A methionine at the start of a short helix marks this site on the target, a bacterial DRTGG domain-containing protein. Together with nearby leucines and a methionine on a neighbouring helix, it forms a nonpolar patch bordered by arginines and acidic residues. The binder is a 74-residue helical minibinder. All structures and binding effects described here are computed predictions, not measurements.

Target: MKIKEIAELVEGEIVGAPCDDSYEVVKAFSSDLMSDVLRFSMDETVLITGLCNNQTMRTAEMADLRVVLIGRDKQPDEEMLELAEDSDITIIKSKYSIFKLSGILYDAGIKPLY

Starting binder: SSMERFLEELYQELVREFPELPKRDLRTIVEKIGRGYQRKMRGEAEEAIKASIREFLEFIRGELRIELARLRAQ

In silico complex, binder last:
């Protein structure tokens, strides 16, 4: 699934780094624990989280993530957006709860990380 | 190298503090943090890079302590 398709599906707004139209998302992982993000391979994975802060972006960069889906209508601040741009990470922000986001992507065929 | 020894020491600290967690996971965490900060802080003093790695690892250790406390309370 393309990043833009995910954004449409979750009624999200794309911010941060420009969307890479060639990147394919196959899996999703929902977590607010950054230690979990760092212990697993995030290849072809979107992180779904309610944490909207600089630690989220630092963790995402270290995990080589390309797309982060932030729920609960949270708005990344200027510093967070700069970190995302510097790391080539696309942020999708959405009004939906983490459970709703997970369910939408699951029903669309995105696989769980485990 | 000095950085490799530093990261190995950090990994051993995690293993001693969190024996209930898989050693492979703890090594992966340290390796990702180390590689990430070395990449981000390229050209900065090695001691500054090490300090940043340790600071971020303390944030991660805080999360791991919460997980461990939950397991031990069962």
């Amino acid at each position: 699934m393309k990043i833009k398709e995910i954004a449409e599906l979750v009624e999200g707004e794309i911010v941060g780094a420009p969307c890479d139209d060639s990147y394919e998302v196959v899996k999703a992982f929902s977590s607010d624990l950054m230690s979990d993000v760092l212990r697993f391979s995030m290849d072809e994975t979107v992180l779904i989280t309610g944490l909207c802060n600089n630690q989220t972006m630092r963790t995402a960069e270290m995990a080589d993530l390309r797309v982060v889906l932030i729920g609960r209508d949270k708005q990344p601040d200027e510093e967070m957006l700069e970190l995302a741009e510097d790391s080539d990470i696309t942020i999708i922000k959405s009004k939906y709860s983490i459970f709703k986001l997970s369910g939408i992507l699951y029903d669309a065929g995105i696989k769980p990380l485990y | 190298s000095s950085m490799e020894r530093f990261l190995e020491e950090l990994y051993q600290e995690l293993v001693r503090e969190f024996p209930e967690l898989p050693k492979r996971d703890l090594r992966t965490i340290v390796e990702k943090i180390g590689r990430g900060y070395q990449r981000k802080m390229r050209g900065e003093a090695e001691e500054a890079i090490k300090a940043s790695i340790r600071e971020f690892l303390e944030f991660i250790r805080g999360e791991l302590r919460i997980e461990l406390a939950r397991l031990r309370a069962q």

The binder's second helix runs past target Leu38, Arg39, Glu61 and Met62, while its third covers target Leu33 to Ser35 and reaches across to Gln55, Arg58 and Thr59. Every edit is to the binder and is made on the parent, the best design up to that point.

## Trial 1: Position 60

Ile60→Lys is strongly disfavored by the calculation. In the parent, this third-helix isoleucine sits against target Met34, Ser35 and Leu38; with lysine, the binder cannot be placed reliably. The likely cause is the cost of burying a charge in a largely nonpolar spot with no acidic partner.

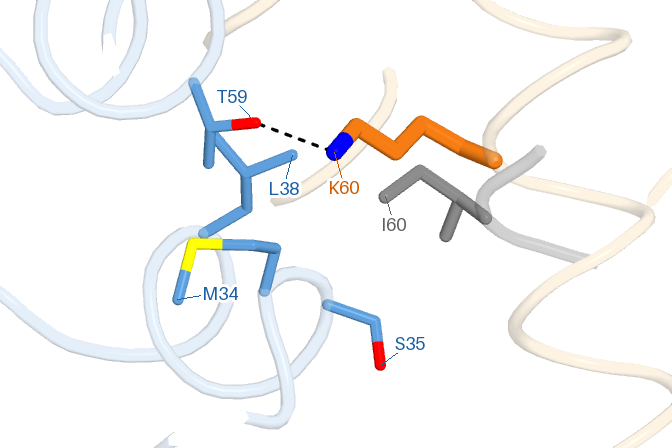
Ile60→Lys near target Met34, Ser35, Leu38 and Thr59, with the old side chain in gray, the new one in orange and target residues in blue. Here and below, any dashes link polar atoms that lie close in one sampled model; the text follows the consensus of the predictions, so the two can differ.

## Trial 2: Positions 39, 56, 59 and 67

Arg39→Ile, Phe56→Glu, Phe59→Glu and Glu67→Gly together score below the parent. Both new glutamates form salt bridges with target Arg58, but the phenylalanines' contacts with target Met34, Gln55 and Thr59 disappear. Binder position 39 also gives up its bridges to target Glu61 and Asp64. Gly67 removes an acid from beside target Asp36. Exposed ion pairs seem a poor exchange for what is lost, though no single edit can be blamed.

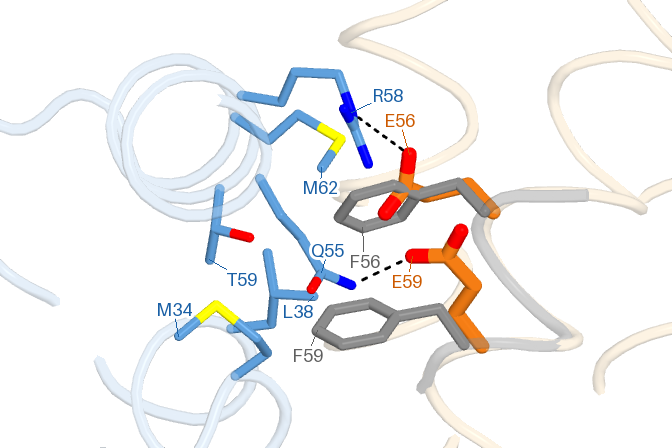
Phe56→Glu and Phe59→Glu with target Met34, Gln55, Arg58, Thr59 and Met62.

## Trial 3: Positions 8, 25, 38 and 63

With Glu8→Arg, Asp25→Glu, Gln38→Met and Glu63→Asp, predicted binding is essentially unchanged. Binder positions 8 and 38 make no lasting contact before or after, and Glu25 keeps the salt bridge to target Arg39. Asp63 still hydrogen bonds to the backbone of target Met34 and Ser35, although it loses the packing against Met34 and the bond to the serine side chain. Binder Ile66 meanwhile picks up target Leu33. The interface edits conserve charge, which probably explains the tolerance.

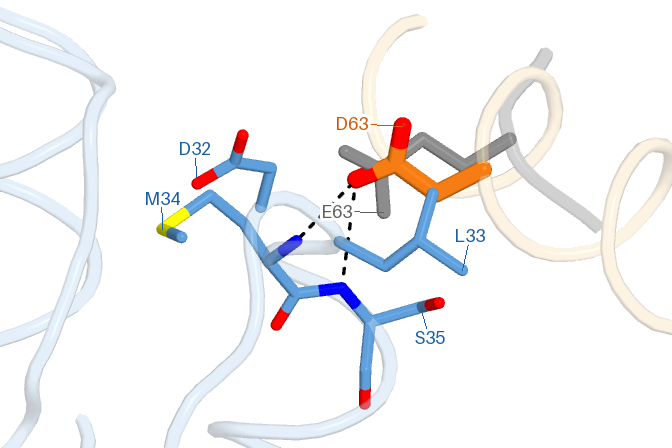
Glu63→Asp beside target Asp32, Leu33, Met34 and Ser35.

## Trial 4: Positions 32, 33, 40 and 56

The combination of Lys32→Met, Ile33→Tyr, Lys40→Glu and Phe56→Met underperforms badly in silico, and no dependable complex emerges. The parent's Lys32 hydrogen bonds to the backbone of target Leu38 and Phe40, which methionine cannot imitate. Tyrosine may crowd the space Ile33 occupies between target Leu38 and Met62, and Met56 removes a broadly contacting ring. Glu40 could in principle relieve repulsion from target Arg58, but any such benefit is hidden here.

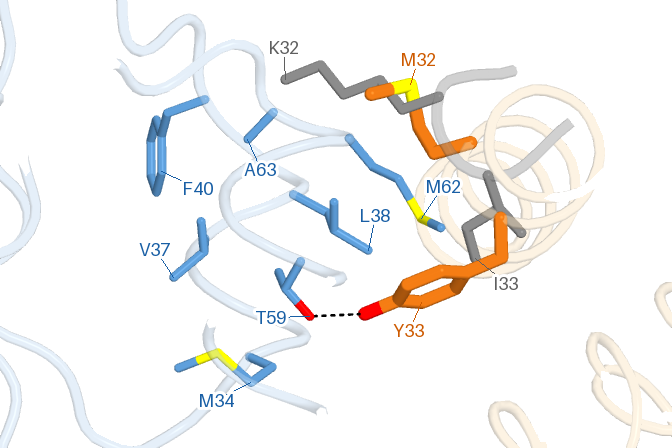
Lys32→Met and Ile33→Tyr among target Val37, Leu38, Phe40 and Met62.

## Trial 5: Position 59

Phe59→Ile scores level with the parent. The phenylalanine rests on target Met34 and Gln55, whereas the shorter isoleucine only grazes Gln55. Since that loss costs nothing noticeable, the ring's contribution at this third-helix position appears modest.

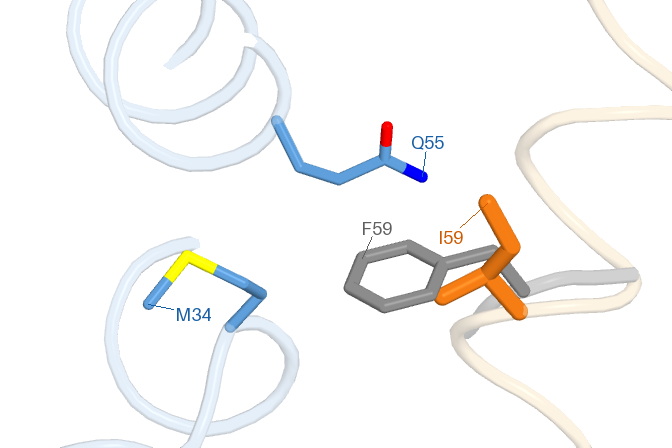
Phe59→Ile next to target Met34 and Gln55.

## Trial 6: Position 56

Predicted binding is reduced by Phe56→Trp. Tryptophan meets the same target residues as phenylalanine, namely Gln55, Arg58, Thr59 and Met62, and binder Lys32 even adds a hydrogen bond to the backbone of target Val37. The contacts do not explain the drop; perhaps the larger ring fits less comfortably against this helix.

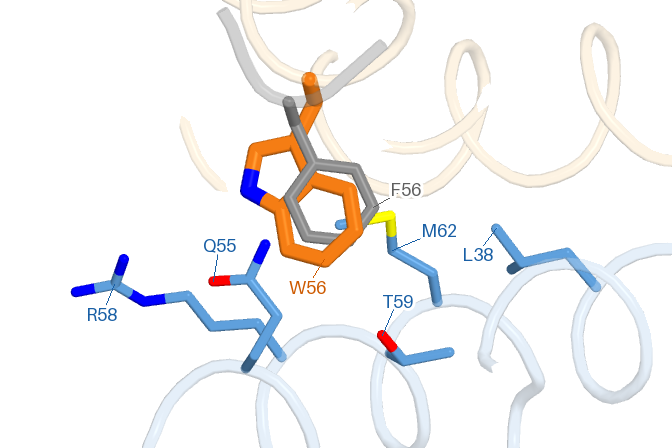
Phe56→Trp with target Leu38, Gln55, Arg58, Thr59 and Met62.

## Trial 7: Positions 25, 28, 32 and 37

Asp25→Trp, Thr28→Glu, Lys32→Phe and Tyr37→Asp, all in the second helix, score far below the parent. The resulting placement is too uncertain to read contacts from. In the parent, Asp25 and Thr28 engage target Arg39, Lys32 binds the backbone on either side of it, and Tyr37 leans on target Met62. The set removes both a salt bridge and the lysine's hydrogen bonding, plausibly leaving this helix without polar anchors at that end.

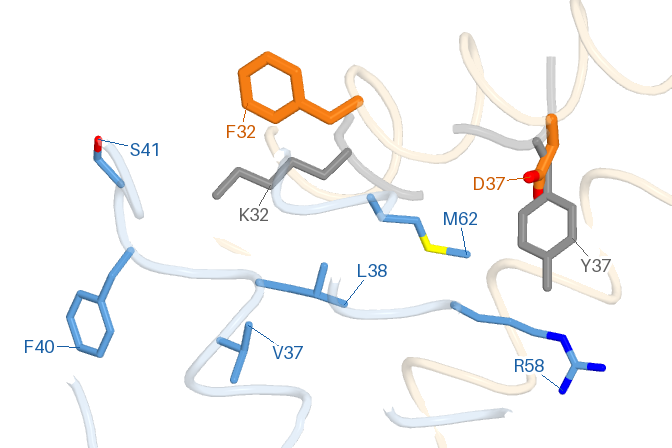
Lys32→Phe and Tyr37→Asp, laid onto the parent's pose, near target Leu38, Phe40, Arg58 and Met62.

## Trial 8: Position 48

Ala48→Glu is neutral in the calculation. This third-helix position makes no persistent target contact with either side chain, so the added charge presumably just faces solvent.

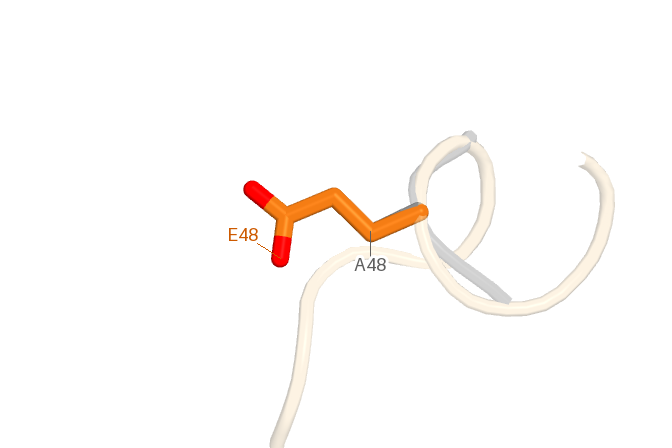
Ala48→Glu, with no target residue close enough to be drawn.

## Trial 9: Position 37

Tyr37→Ala leaves predicted binding about where it was. The tyrosine's contact with target Met62 goes, while binder Glu55 gains a salt bridge to target Arg58 and binder Lys40 no longer sits close to that arginine. Either the ring contributes little or the better electrostatics make up for it. The parent is still the starting design.

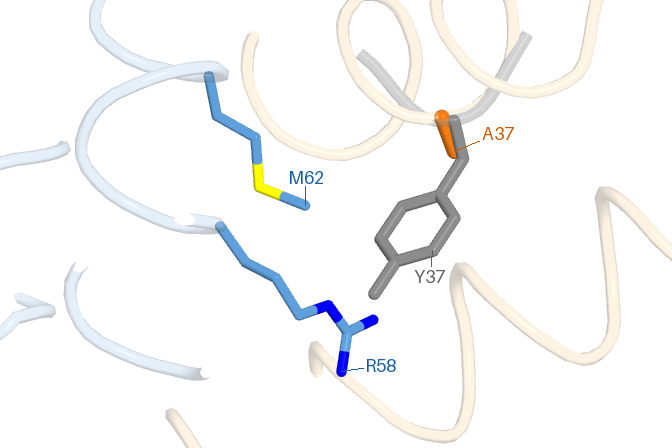
Tyr37→Ala beside target Arg58 and Met62.

## Trial 10: Positions 25, 35, 59 and 63

A variant carrying Asp25→Pro, Arg35→Tyr, Phe59→Val and Glu63→Asp underperforms in silico. Pro25 still touches target Arg39 but cannot pair with its charge, and Tyr35 loses a faint contact with target Asp64. Val59 and Asp63 both stop packing against target Met34, though the aspartate retains the backbone bonds. Binder Ile33 also leaves target Met62, and binder Arg39 loses its bridge to target Glu61. Asp63 was tolerated in trial 3, so I suspect the other edits or an accumulation of small losses.

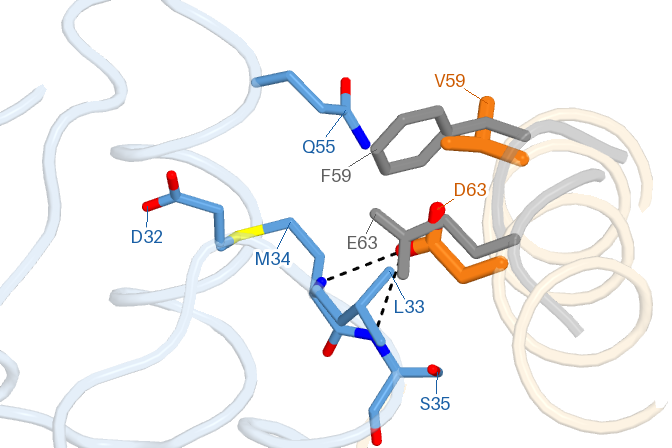
Glu63→Asp and Phe59→Val with target Leu33, Met34, Ser35 and Gln55.

## Trial 11: Positions 25, 39, 59 and 67

Asp25→Asn, Arg39→Gln, Phe59→Leu and Glu67→Val are jointly disfavored by the calculation, which settles on no trustworthy arrangement. The two amides erase the charges that paired with target Arg39, Glu61 and Asp64. Leu59 shrinks the side chain over target Met34, and Val67 removes the acid near target Asp36. Given that isoleucine was acceptable at binder position 59, the missing salt bridges are the likelier cause.

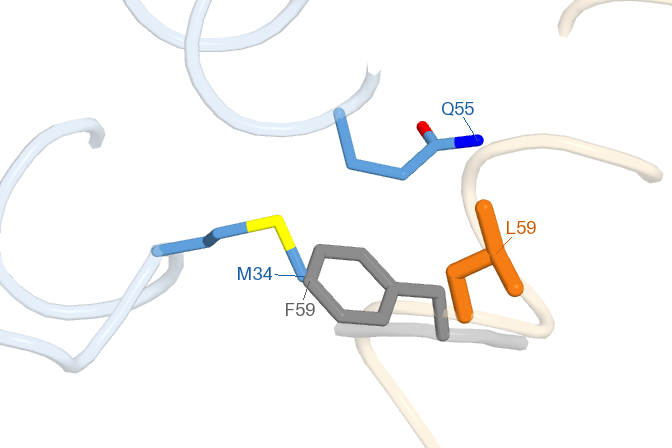
Phe59→Leu near target Met34 and Gln55.

## Trial 12: Position 63

Predicted binding is improved by Glu63→Gln, and this variant becomes the parent. Glutamine lies against target Leu33, Met34 and Ser35 and keeps the hydrogen bond to the Met34 backbone, while the bonds to Ser35 are lost. A neutral side chain may be cheaper to bury here, close to target Asp32 and Asp36.

The second helix adjusts too. Binder Lys40 moves away from target Arg58 and takes over the bridge to target Glu61 from binder Arg39, and binder Ile33 eases off target Met62. Some of the gain could come from this rearrangement.

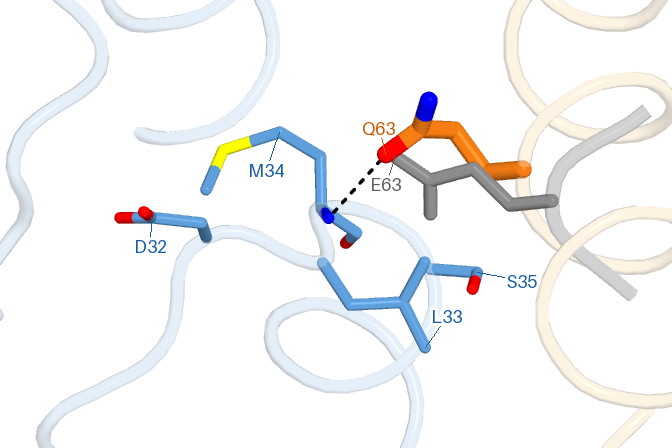
Glu63→Gln against target Asp32, Leu33, Met34 and Ser35.

## Trial 13: Position 40

Lys40→Asn scores below the new parent. The lysine lies along target Glu61 and forms a salt bridge with it, whereas asparagine offers only a hydrogen bond. Binder Arg39 regains its own bridge to that glutamate, apparently without making up the difference. This suggests that a long, positive side chain suits binder position 40.

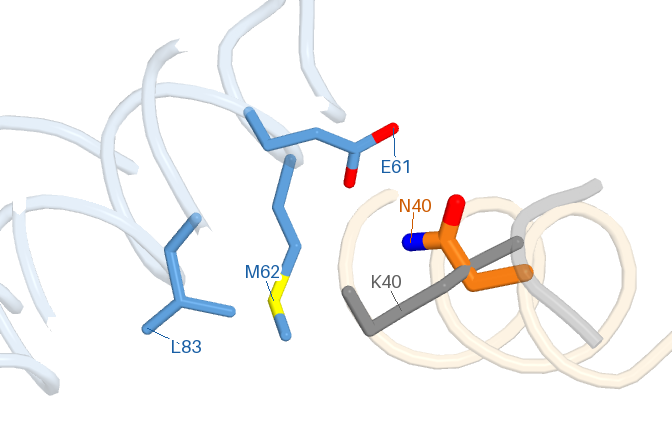
Lys40→Asn near target Glu61, Met62 and Leu83.

## Trial 14: Positions 32, 59, 64 and 67

Predicted binding is sharply reduced by Lys32→Asn, Phe59→Leu, Leu64→Lys and Glu67→Arg, with no credible docking left. Asparagine is probably too short to reach the backbone of target Leu38 and Phe40. Lys64 puts a charge where leucine covered target Ser35, and Arg67 reverses a charge that, in this parent, bridges to target Arg39. Leu59 again replaces the ring over target Met34. Binder Lys32 is a recurring suspect, but always in company with other edits.

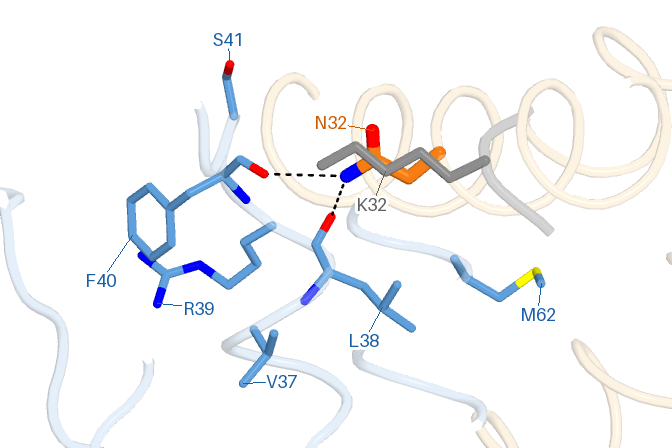
Lys32→Asn beside target Val37, Leu38, Arg39 and Phe40.

## Trial 15: Positions 19, 36, 51 and 67

Pro19→Ala, Gly36→Tyr, Ala51→Arg and Glu67→Gly together outperform the parent in silico, and all are carried forward. On the second helix, Gly36 hardly reached target Met62; tyrosine spreads across target Arg58, Glu61 and Met62. Gly67 merely brushes target Leu33, giving up the bridge to target Arg39 but also ending the repulsion from target Asp36. Binder Arg39 switches its salt bridge from target Asp64 to Glu61, while binder positions 19 and 51 stay off the interface. Filling a gap with a ring is an attractive explanation, although these edits are not tested separately.

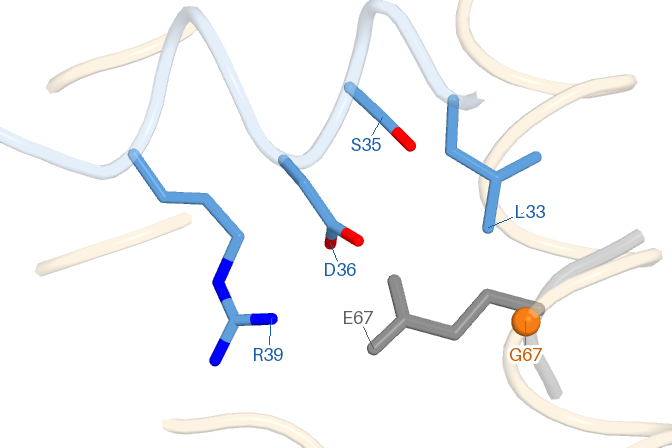
Glu67→Gly near target Leu33, Ser35, Asp36 and Arg39.

## Trial 16: Positions 33, 56, 59 and 64

Ile33→Val, Phe56→Tyr, Phe59→Leu and Leu64→Met are heavily disfavored by the calculation, conservative as they look. Val33 scarcely reaches target Leu38 and Met62, which isoleucine contacts well in this parent. Tyr56 hydrogen bonds to target Thr59 but loses Arg58, Leu59 loses target Met34, and Met64 stays on target Ser35. Binder Gln63 gains a bond to the Ser35 backbone, yet both it and binder Ile66 let go of target Leu33. The new hydrogen bonds seem unable to compensate for looser packing across the patch.

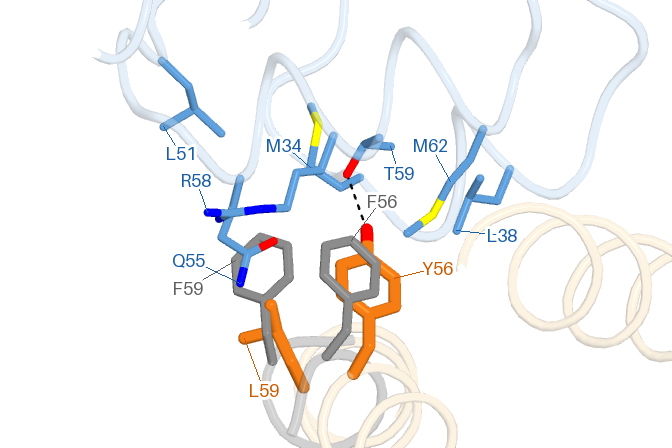
Phe56→Tyr and Phe59→Leu with target Met34, Gln55, Arg58, Thr59 and Met62.

## Trial 17: Positions 22, 28, 33 and 67

With Pro22→Trp, Thr28→Trp, Ile33→Met and Gly67→Trp, the design scores far below the parent and has no well-defined binding mode. The tryptophans replace small residues that only skim target Arg39, Leu38 and Leu33, respectively, so there may be no room for them. Methionine also swaps the branched shape of Ile33 for a flexible chain between target Leu38 and Met62. A light contact need not mean there is a cavity to fill.

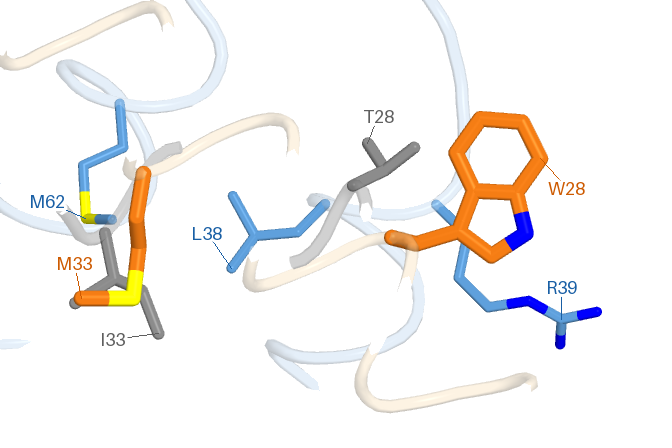
Ile33→Met and Thr28→Trp near target Leu38, Arg39 and Met62.

## Trial 18: Position 63

Gln63→His is favored by the calculation and is kept. Histidine preserves the contact with target Leu33 and the hydrogen bond to the Met34 backbone, and it also packs against Met34, as glutamine no longer does in this parent. A flat, mostly neutral ring plausibly covers this surface better while still satisfying the backbone.

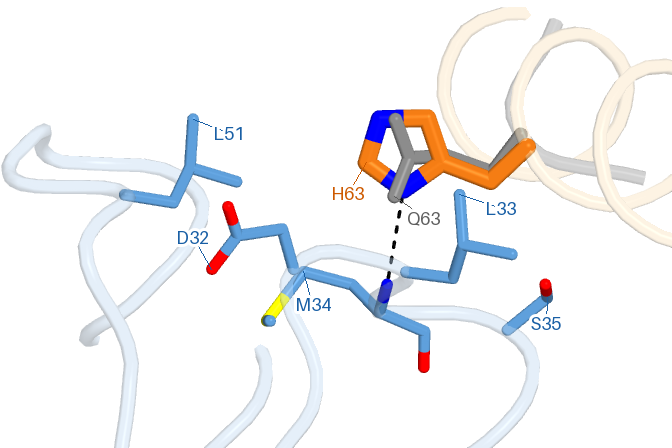
Gln63→His against target Leu33, Met34, Ser35 and Leu51.

## The resulting design

The best design overall is the one from trial 18, carrying Pro19→Ala, Gly36→Tyr, Ala51→Arg, Glu63→His and Glu67→Gly relative to the start. Its predicted binding is greatly improved over the starting design, and its interface is modelled with confidence.

Final binder: SSMERFLEELYQELVREFAELPKRDLRTIVEKIGRYYQRKMRGEAEEAIKRSIREFLEFIRGHLRIGLARLRAQ

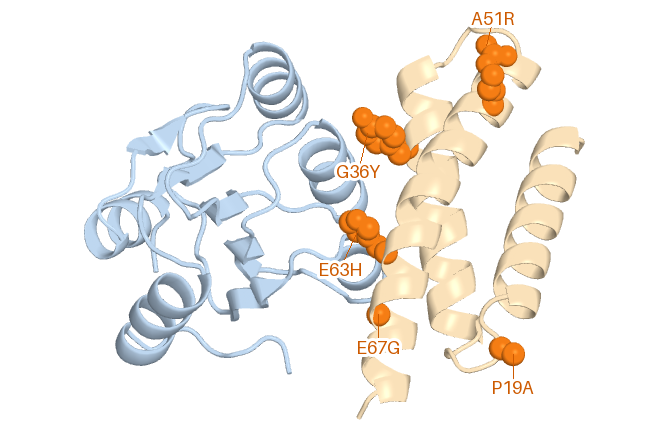
The whole final complex, with the target in pale blue, the binder in pale orange and side chains that differ from the start as orange spheres.

## What this target wants

The predictions favor a closely fitted nonpolar centre over target Met34, Leu38 and Met62, supplied by binder Ile29, Ile33, Phe56 and Ile60. Single edits argue against lysine at binder position 60 and tryptophan at 56, while isoleucine at 59 and alanine at 37 are tolerated. At binder position 63, they favor a neutral polar side chain that bonds to the target's Met34 backbone and covers Leu33 and Met34, with histidine the best tried.

Around the rim, the predictions favor binder Lys40 opposite target Glu61. Grouped edits give weaker support for an acid at binder position 25 facing target Arg39, Lys32 reaching the target backbone, Arg39 facing the acidic edge, and Tyr36 over target Arg58, Glu61 and Met62. The things to avoid are burying charge in the patch, trading packing for extra polar bonds, removing several rim charges at once, and adding bulky rings where there is no evident space.